Biochemist: The target is the gammaproteobacterial sulfurtransferase TusA: MTNHPERVSVQPRAGVLSADVTVDARQLPCPQPLLLMRRALRAQAPGTLLEVLATDPGSWRDFHSFARLSGTQLVRAEEREDHYCYWLRASE

The starting antibody Fv is: VH: EVQLVQSGAEVKKPGASVKVSCKASGYTFTISYMHWVRQAPGQGLEWIGYIHPSRGTTTYARKFQGRVTMTADTSTSTVYMELSSLRSEDTAVYYCARQDYMTPAESWYWGQGTLVTVSS VL: DVQVTQSPSSLSASVGDRVTITCRSSQSNEILNIINYLSWYLHKPGKAPQLLIYEASSRASGVPDRFSGSGSGTDFTLTISSLQPEDFATYYCQQDRRYTLTFGQGTKVEIK

Folding the sequences together gives this model.
């Protein structure tokens, strides 16, 4: 697995949820979106809302399984027209 | 409840193609993906591939690459698996199986199976 | 490609016996030291396969607690703590690594 720092940004986004950090994992094959998310999430203060964008449909299972098994809060998951979006909250 | 109803048995000659359908009901068709699995007589289960119905994206097992095509019709909640250049070794019961990403504990439902017989 | 090997290929047991079936993968299933996409199925002739265990150790809905799964990485075990008459069947492990599914060759559990 390789790190992709250029795929992580700190910016507010408009919409239903206002994320603090966006991780762009689109066009990465699974499990890369999950690995990129985990690295970005570990760098965040507790309470940070992380938004992750992915296109591989396997990311859906990866993010739900990770949240369930790790206890990480998956706040919301959406299937959009051309990608998936996941919101996770950093914990202590 | 969740149902997967497959098309009826088929008898084919070597070199022909077969197209098996799988009509889904009782769940949100577009957020689950459909696998195809077969079992030849006296053999174990063999995965063929899957399709994501809303995106049309597919993944095929290497053994079937180039011979299998999977499609979906979201208006009828039906997926199709077409296998070409049939051989006698393709004689098997073909199953569609749904995997729901949200509820893995309840995620797997299987169709009743479709017998495809390839004989000369 | 990933190879998945079950042991034993068949076994004979009596009602009430403890049964253990193992599954070995040629490559690790583990993601982030926490996720193992390894499933166990029960299959009887003329019926569709039935999911017993997913994610290595989680029981599927409606599956009795005599079925348990364990293991991580490359080595996994299905245990039936007290075999019942309805448990005589063929059992398959199934690995989903990189979203390609691989079934083990099956373990036939027969009445002694």
């Amino acid at each position: 697995m390789t790190n992709h720092p250029e795929r992580v940004s700190v910016q507010p986004r408009a919409g239903v949820l206002s994320a603090d950090v966006t991780v762009d994992a689109r066009q990465l094959p699974c499990p890369q979106p999950l690995l990129l998310m985990r690295r970005a999430l570990r760098a965040q203060a507790p309470g940070t809302l992380l938004e992750v964008l992915a296109t591989d449909p396997g990311s859906w299972r990866d993010f739900h399984s990770f949240a369930r098994l790790s206890g990480t809060q998956l706040v919301r998951a959406e299937e959009r027209e051309d990608h998936y979006c996941y919101w996770l909250r950093a914990s202590e | 409840e969740v149902q997967l109803v497959q098309s009826g048995a088929e008898v084919k000659k070597p070199g022909a193609s077969v197209k098996v359908s799988c009509k889904a009901s009782g769940y949100t068709f577009t957020i689950s993906y459909m696998h195809w699995v077969r079992q030849a007589p006296g053999q174990g289960l063999e995965w063929i591939g899957y399709i994501h119905p809303s995106r049309g994206t597919t993944t095929y097992a290497r053994k079937f690459q180039g011979r299998v095509t999977m499609t979906a019709d979201t208006s009828t909640s039906t997926v199709y698996m077409e296998l070409s250049s049939l051989r006698s070794e393709d004689t098997a019961v073909y199953y569609c199986a749904r995997q729901d990403y949200m509820t893995p504990a309840e995620s797997w439902y299987w169709g009743q199976g479709t017998l495809v017989t390839v004989s000369s | 490609d990933v190879q998945v090997t079950q042991s034993p290929s068949s076994l004979s047991a009596s009602v009430g016996d403890r049964v253990t079936i193992t599954c070995r993968s040629s490559q690790s299933n583990e993601i982030l030291n926490i996720i193992n996409y390894l499933s166990w199925y029960l299959h009887k002739p003329g019926k569709a396969p039935q999911l017993l265990i997913y994610e290595a150790s989680s029981r599927a809905s409606g599956v009795p607690d005599r079925f348990s799964g364990s293991g991580s990485g490359t080595d996994f075990t299905l245990t039936i703590s007290s075999l019942q008459p309805e448990d005589f069947a063929t059992y398959y492990c199934q690995q989903d690594r990189r979203y390609t599914l691989t079934f083990g060759q099956g373990t036939k559990v027969e009445i002694k």

Where do they meet?

Structural biologist: Mainly on TusA's helical surface from Pro57 to Ser70. I mark antibody residues HC or LC for heavy or light chain, numbered sequentially along each; unmarked residues are TusA's. The HC covers Pro57 and Trp60 and reaches strand residues Glu79 and Tyr84. The LC covers a hydrophobic patch around Phe66 and pairs acids with Arg61 and Arg68. The structures, and every verdict on whether binding rises, falls or holds, are computed rather than measured.

Biochemist: With the start as our incumbent, the best design so far, what do LC Ile31→Val and LC Tyr99→Phe do together?

Structural biologist: Predicted binding is weaker. In the incumbent, LC Ile31 rests against Pro31, while LC Tyr99 lies against Gly58 and Arg61 and hydrogen-bonds to the Gly58 backbone. The swaps remove a methyl and a hydroxyl, but the mutant cannot be placed reliably, and neither loss can be singled out.

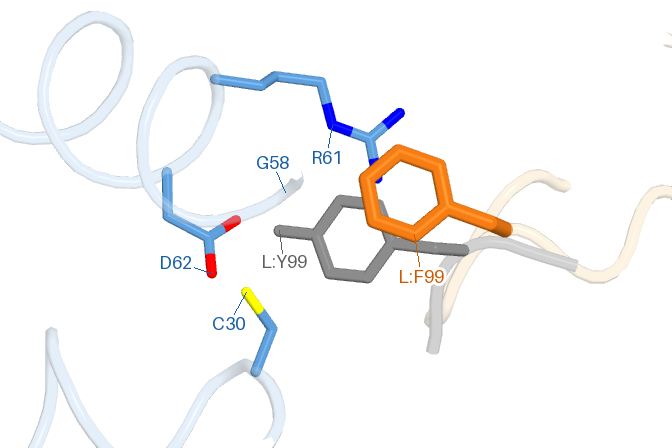
LC Tyr99→Phe near Gly58 and Arg61, with the old side chain gray, the new one orange and target residues blue. The close-ups each come from a single predicted structure, whose polar contacts are dashed; some don't hold up in repeat predictions, and the text doesn't count them.

Biochemist: And HC Arg55→Tyr with LC Glu55→Tyr?

Structural biologist: That pair is expected to hurt. HC Arg55 forms a salt bridge with Glu79 and a hydrogen bond with Tyr84; LC Glu55 does likewise with Arg68 and Ser65. The mutant's geometry is uncertain, but neutral tyrosines cannot replace either charge pair.

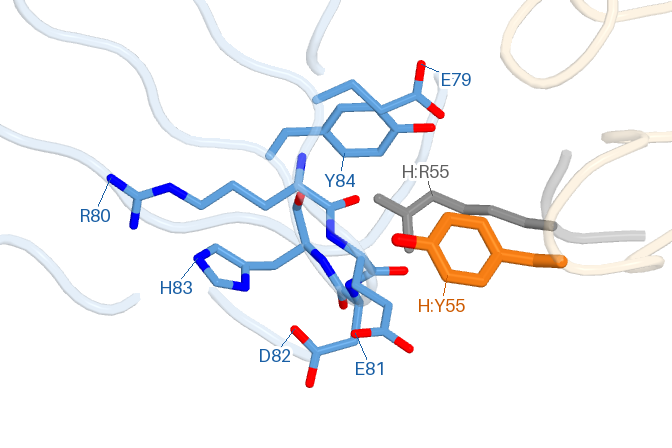
HC Arg55→Tyr, overlaid on the earlier pose near Glu79 and Tyr84.

Biochemist: What about LC Glu55→Arg alone?

Structural biologist: It is predicted to be damaging. No dependable arrangement emerges, though replacing Arg68's acidic partner with another positive charge plausibly turns attraction into repulsion.

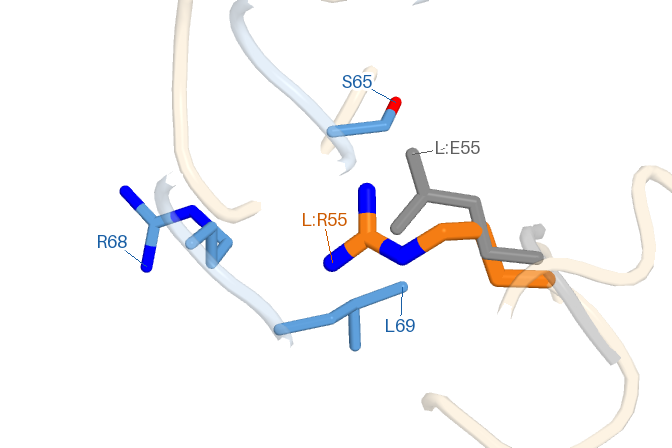
LC Glu55→Arg near Ser65, Arg68 and Leu69.

Biochemist: How does LC Tyr99→Arg fare?

Structural biologist: It is predicted to be tolerated, and the incumbent stays. The tyrosine's contacts give way to a like charge near Arg61, and LC Tyr37 loses its hydrogen bond to that residue's backbone. Gains elsewhere may compensate: HC Tyr33 hydrogen-bonds to Asp56, and HC Tyr101 meets Gly58.

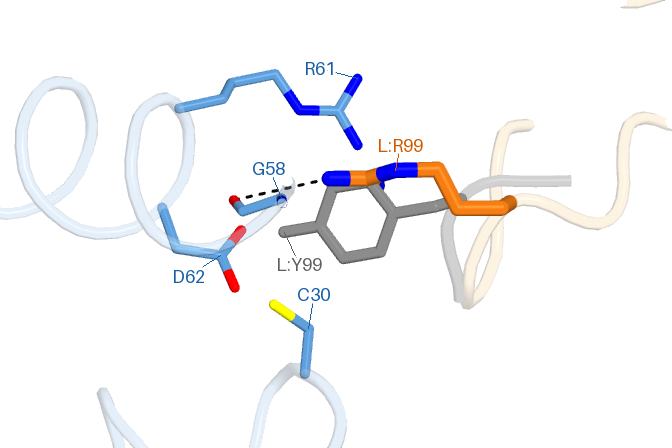
LC Tyr99→Arg near Gly58, Arg61 and Asp62.

Biochemist: And HC Arg55→Trp?

Structural biologist: Predicted binding is about the same, so the swap is not kept. The links to Glu79 and Tyr84 go, and the indole settles against Thr55 and Asp56. New packing may offset the lost salt bridge.

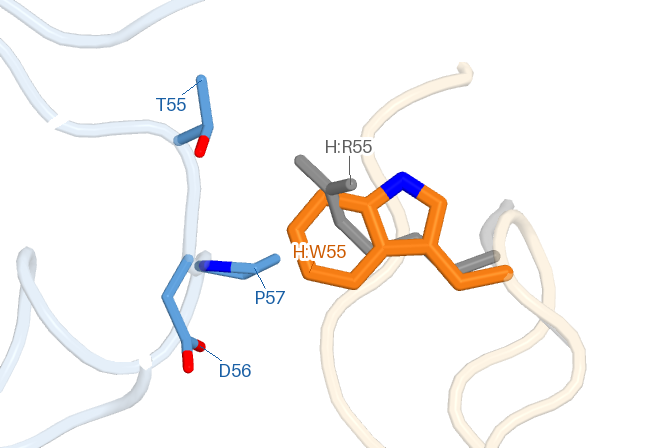
HC Arg55→Trp near Thr55 and Asp56, with the old binder overlaid on the new pose.

Biochemist: What of HC Gln99→Asp, in CDR-H3?

Structural biologist: Little change in binding is expected, and the incumbent stands. The glutamine only grazes Arg61. The shorter aspartate, despite its complementary charge, finds no lasting partner on TusA.

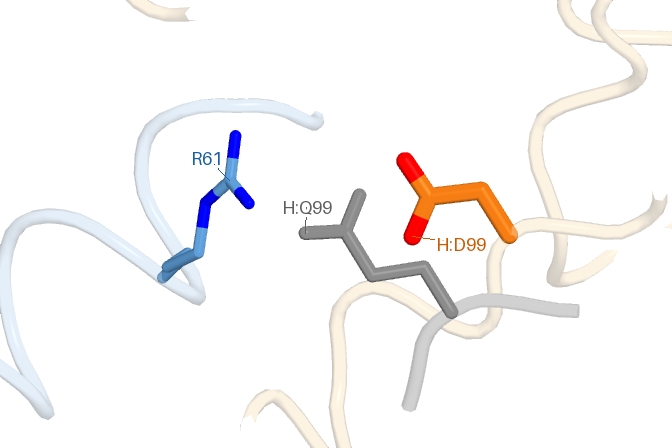
HC Gln99→Asp near Arg61.

Biochemist: Suppose HC Ile31→Met comes with LC Tyr37→Asn?

Structural biologist: Predicted binding is far weaker. HC Ile31 merely brushes Glu79, whereas LC Tyr37 lies against Arg61, Asp62 and Ser65 and hydrogen-bonds to the first two. Asparagine lacks that reach and aromatic surface, making it the likelier cause, but the swaps are not separated and the mutant has no trustworthy placement.

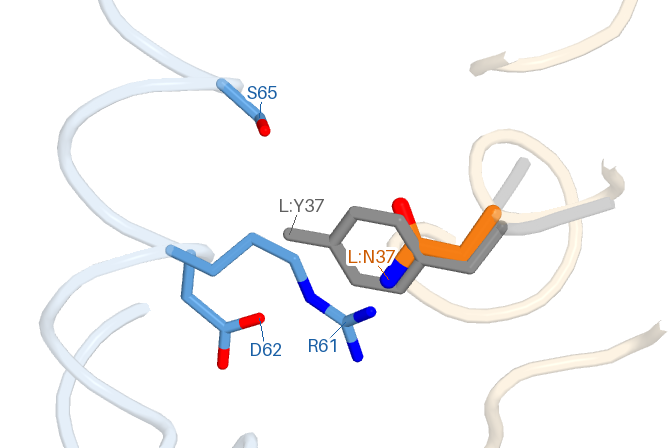
LC Tyr37→Asn, overlaid on the earlier pose near Arg61, Asp62 and Ser65.

Biochemist: What does HC His52→Asn do in CDR-H2?

Structural biologist: It is expected to help, and this mutant becomes the incumbent. Histidine presses against Pro57 and hydrogen-bonds to Tyr84; asparagine only skims Pro57. Meanwhile HC Tyr33 gains a hydrogen bond to Asp56. Perhaps the smaller residue lets its neighbours settle better, since its own contacts do not explain the gain.

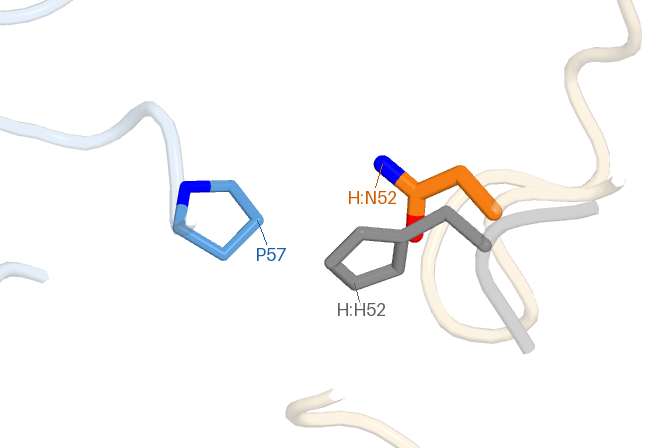
HC His52→Asn near Pro57, with the old binder overlaid on the new pose.

Biochemist: On that background, LC Tyr99→Val?

Structural biologist: The prediction is neutral, so tyrosine stays. Valine holds none of the contacts with Gly58 and Arg61, which suggests they add little overall.

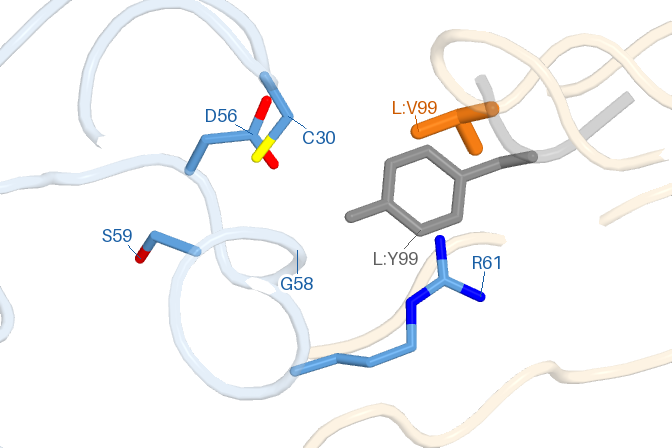
LC Tyr99→Val near Gly58, Ser59 and Arg61.

Biochemist: And HC Gly56→Ser with HC Tyr101→Phe?

Structural biologist: Predicted binding is stronger, and both swaps enter the incumbent. HC position 56 has no stable contact with TusA either way. HC Tyr101 leans only on Arg61 in this background, while phenylalanine also covers Pro57 and Gly58. That nonpolar surface may suit a plain ring, though this pair alone cannot apportion credit.

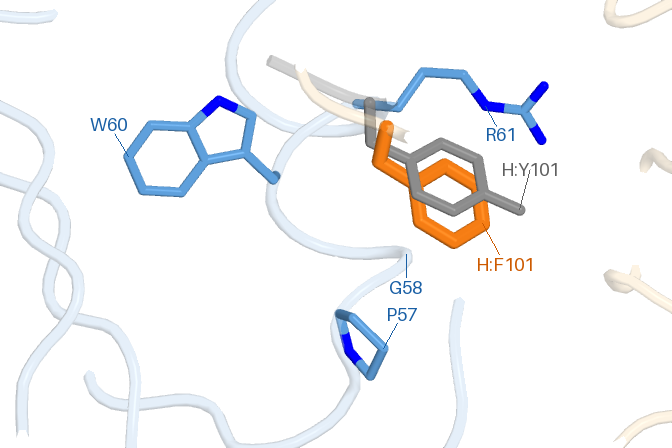
HC Tyr101→Phe near Pro57, Gly58, Trp60 and Arg61.

Biochemist: How about HC Ser32→Leu, in CDR-H1?

Structural biologist: The swap is predicted to be damaging. Serine lightly touches Pro57, and leucine makes no persistent contact. Its bulk might disturb the loop, but the contacts leave the cause open.

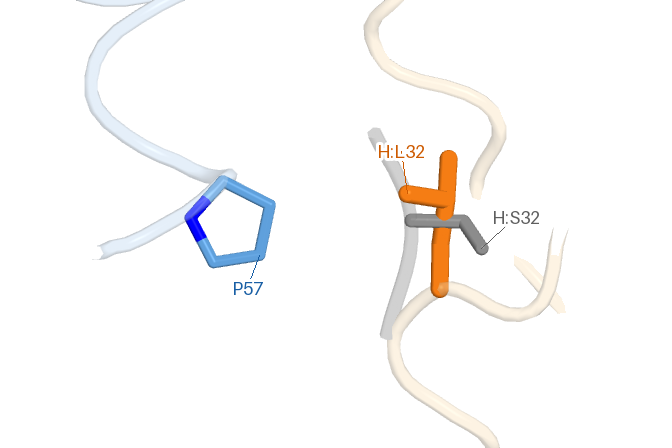
HC Ser32→Leu near Pro57.

Biochemist: What happens with HC Phe101→Tyr?

Structural biologist: Predicted binding is weaker, so phenylalanine remains. Because HC Ser56 is retained, this mutant isolates the hydroxyl. Both rings contact Pro57, Gly58 and Arg61, so lost packing partners are not the explanation; the cost may lie in partly burying a polar group.

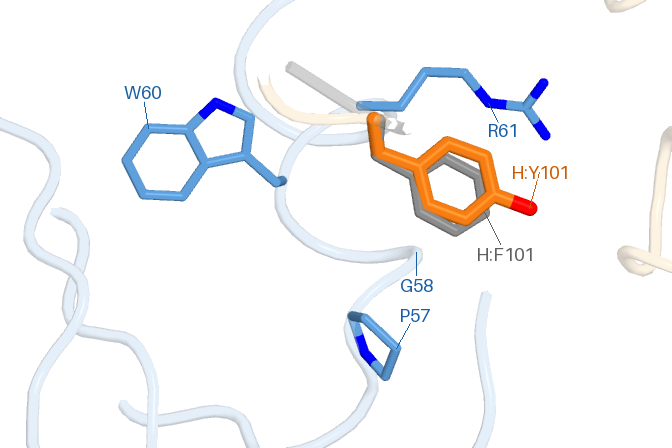
HC Phe101→Tyr near Pro57, Gly58 and Arg61.

Biochemist: And LC Ile35→Trp, in CDR-L1?

Structural biologist: It is expected to hurt badly. Isoleucine fits against Ser65 and Phe66 on the helix. The mutant yields no credible complex, and I infer that there is too little room for an indole.

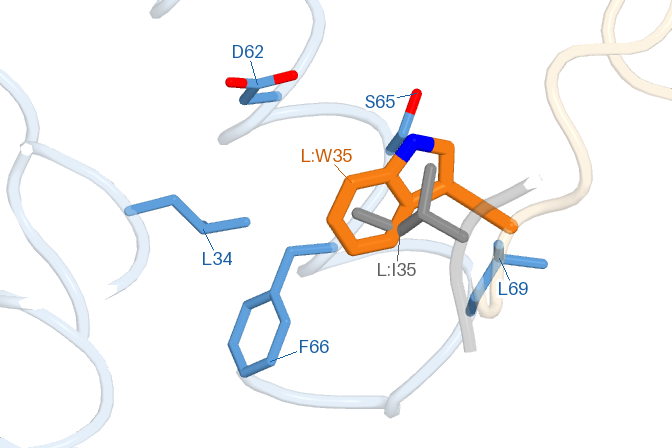
LC Ile35→Trp near Leu34, Ser65, Phe66 and Leu69.

Biochemist: What about LC Tyr99→Glu?

Structural biologist: It is predicted to be tolerated, without displacing the incumbent. Here the tyrosine touches Cys30 and hydrogen-bonds to Gly58, Arg61 and Asp62. Glutamate keeps none of this, although LC Ile34 gains contact with Phe66. Even a well-connected residue can apparently be replaceable.

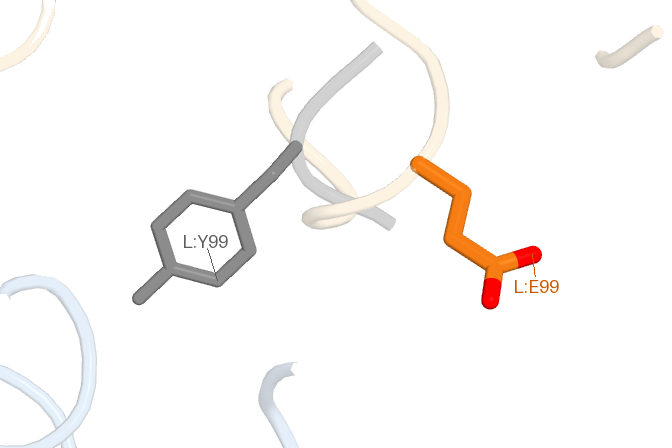
LC Tyr99→Glu, with the old binder overlaid on the new pose.

Biochemist: And next door in CDR-L3, LC Thr100→Pro?

Structural biologist: Predicted binding is far stronger, making this the incumbent. Neither residue steadily contacts TusA. However, LC Asp96 gains a backbone hydrogen bond to Arg61, LC Ile34 meets Phe66, and HC Ile31 meets Pro57. LC Tyr37 loses its bond to the Arg61 backbone, and LC Tyr99 leaves Cys30. Proline restricts the backbone, so it may hold the loop in a favorable shape.

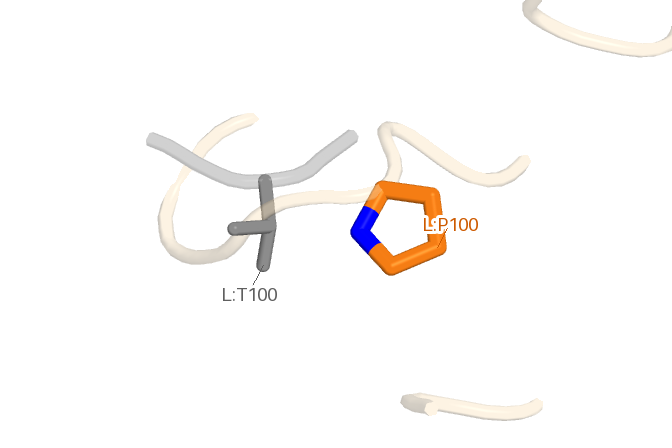
LC Thr100→Pro, with no target residue close enough to be drawn.

Biochemist: Which design is best overall?

Structural biologist: The one carrying HC His52→Asn, HC Gly56→Ser, HC Tyr101→Phe and LC Thr100→Pro. Its interface is modelled confidently, and its predicted binding is far stronger than the start's: VH: EVQLVQSGAEVKKPGASVKVSCKASGYTFTISYMHWVRQAPGQGLEWIGYINPSRSTTTYARKFQGRVTMTADTSTSTVYMELSSLRSEDTAVYYCARQDFMTPAESWYWGQGTLVTVSS VL: DVQVTQSPSSLSASVGDRVTITCRSSQSNEILNIINYLSWYLHKPGKAPQLLIYEASSRASGVPDRFSGSGSGTDFTLTISSLQPEDFATYYCQQDRRYPLTFGQGTKVEIK

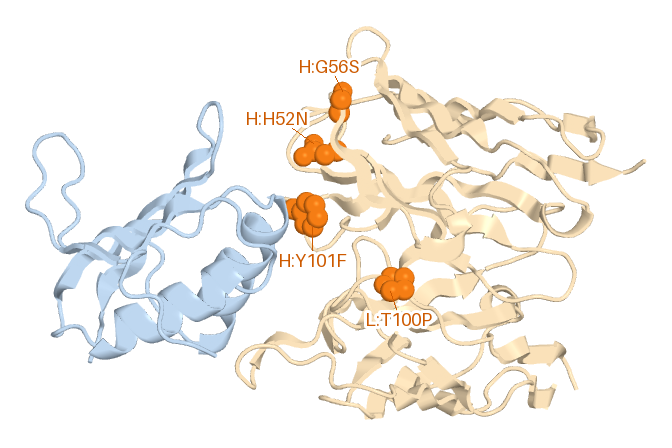
The final complex, with TusA pale blue, the antibody pale orange and side chains that differ from the start as orange spheres.

Biochemist: So what does TusA want from a binder?

Structural biologist: The predictions favor aliphatic LC Leu32, LC Ile34 and LC Ile35 around Phe66, with LC Ile31 on Pro31. They favor acids facing the arginines, LC Glu55 at Arg68 and LC Asp96 at Arg61, and LC Tyr37 bonding to Asp62. Nonpolar HC Ile31, HC Phe101 and HC Met102 cover the region of Pro57 and Trp60. Several of these roles rest on modelled contacts alone. Behind them, HC Asn52 and LC Pro100 appear to help indirectly.

LC position 99 accepts varied side chains, and HC position 55 accepts tryptophan. The predictions argue against a positive charge at LC 55, extra bulk at LC 35 or HC 32, a ring hydroxyl at HC 101 and, probably, shortening LC Tyr37.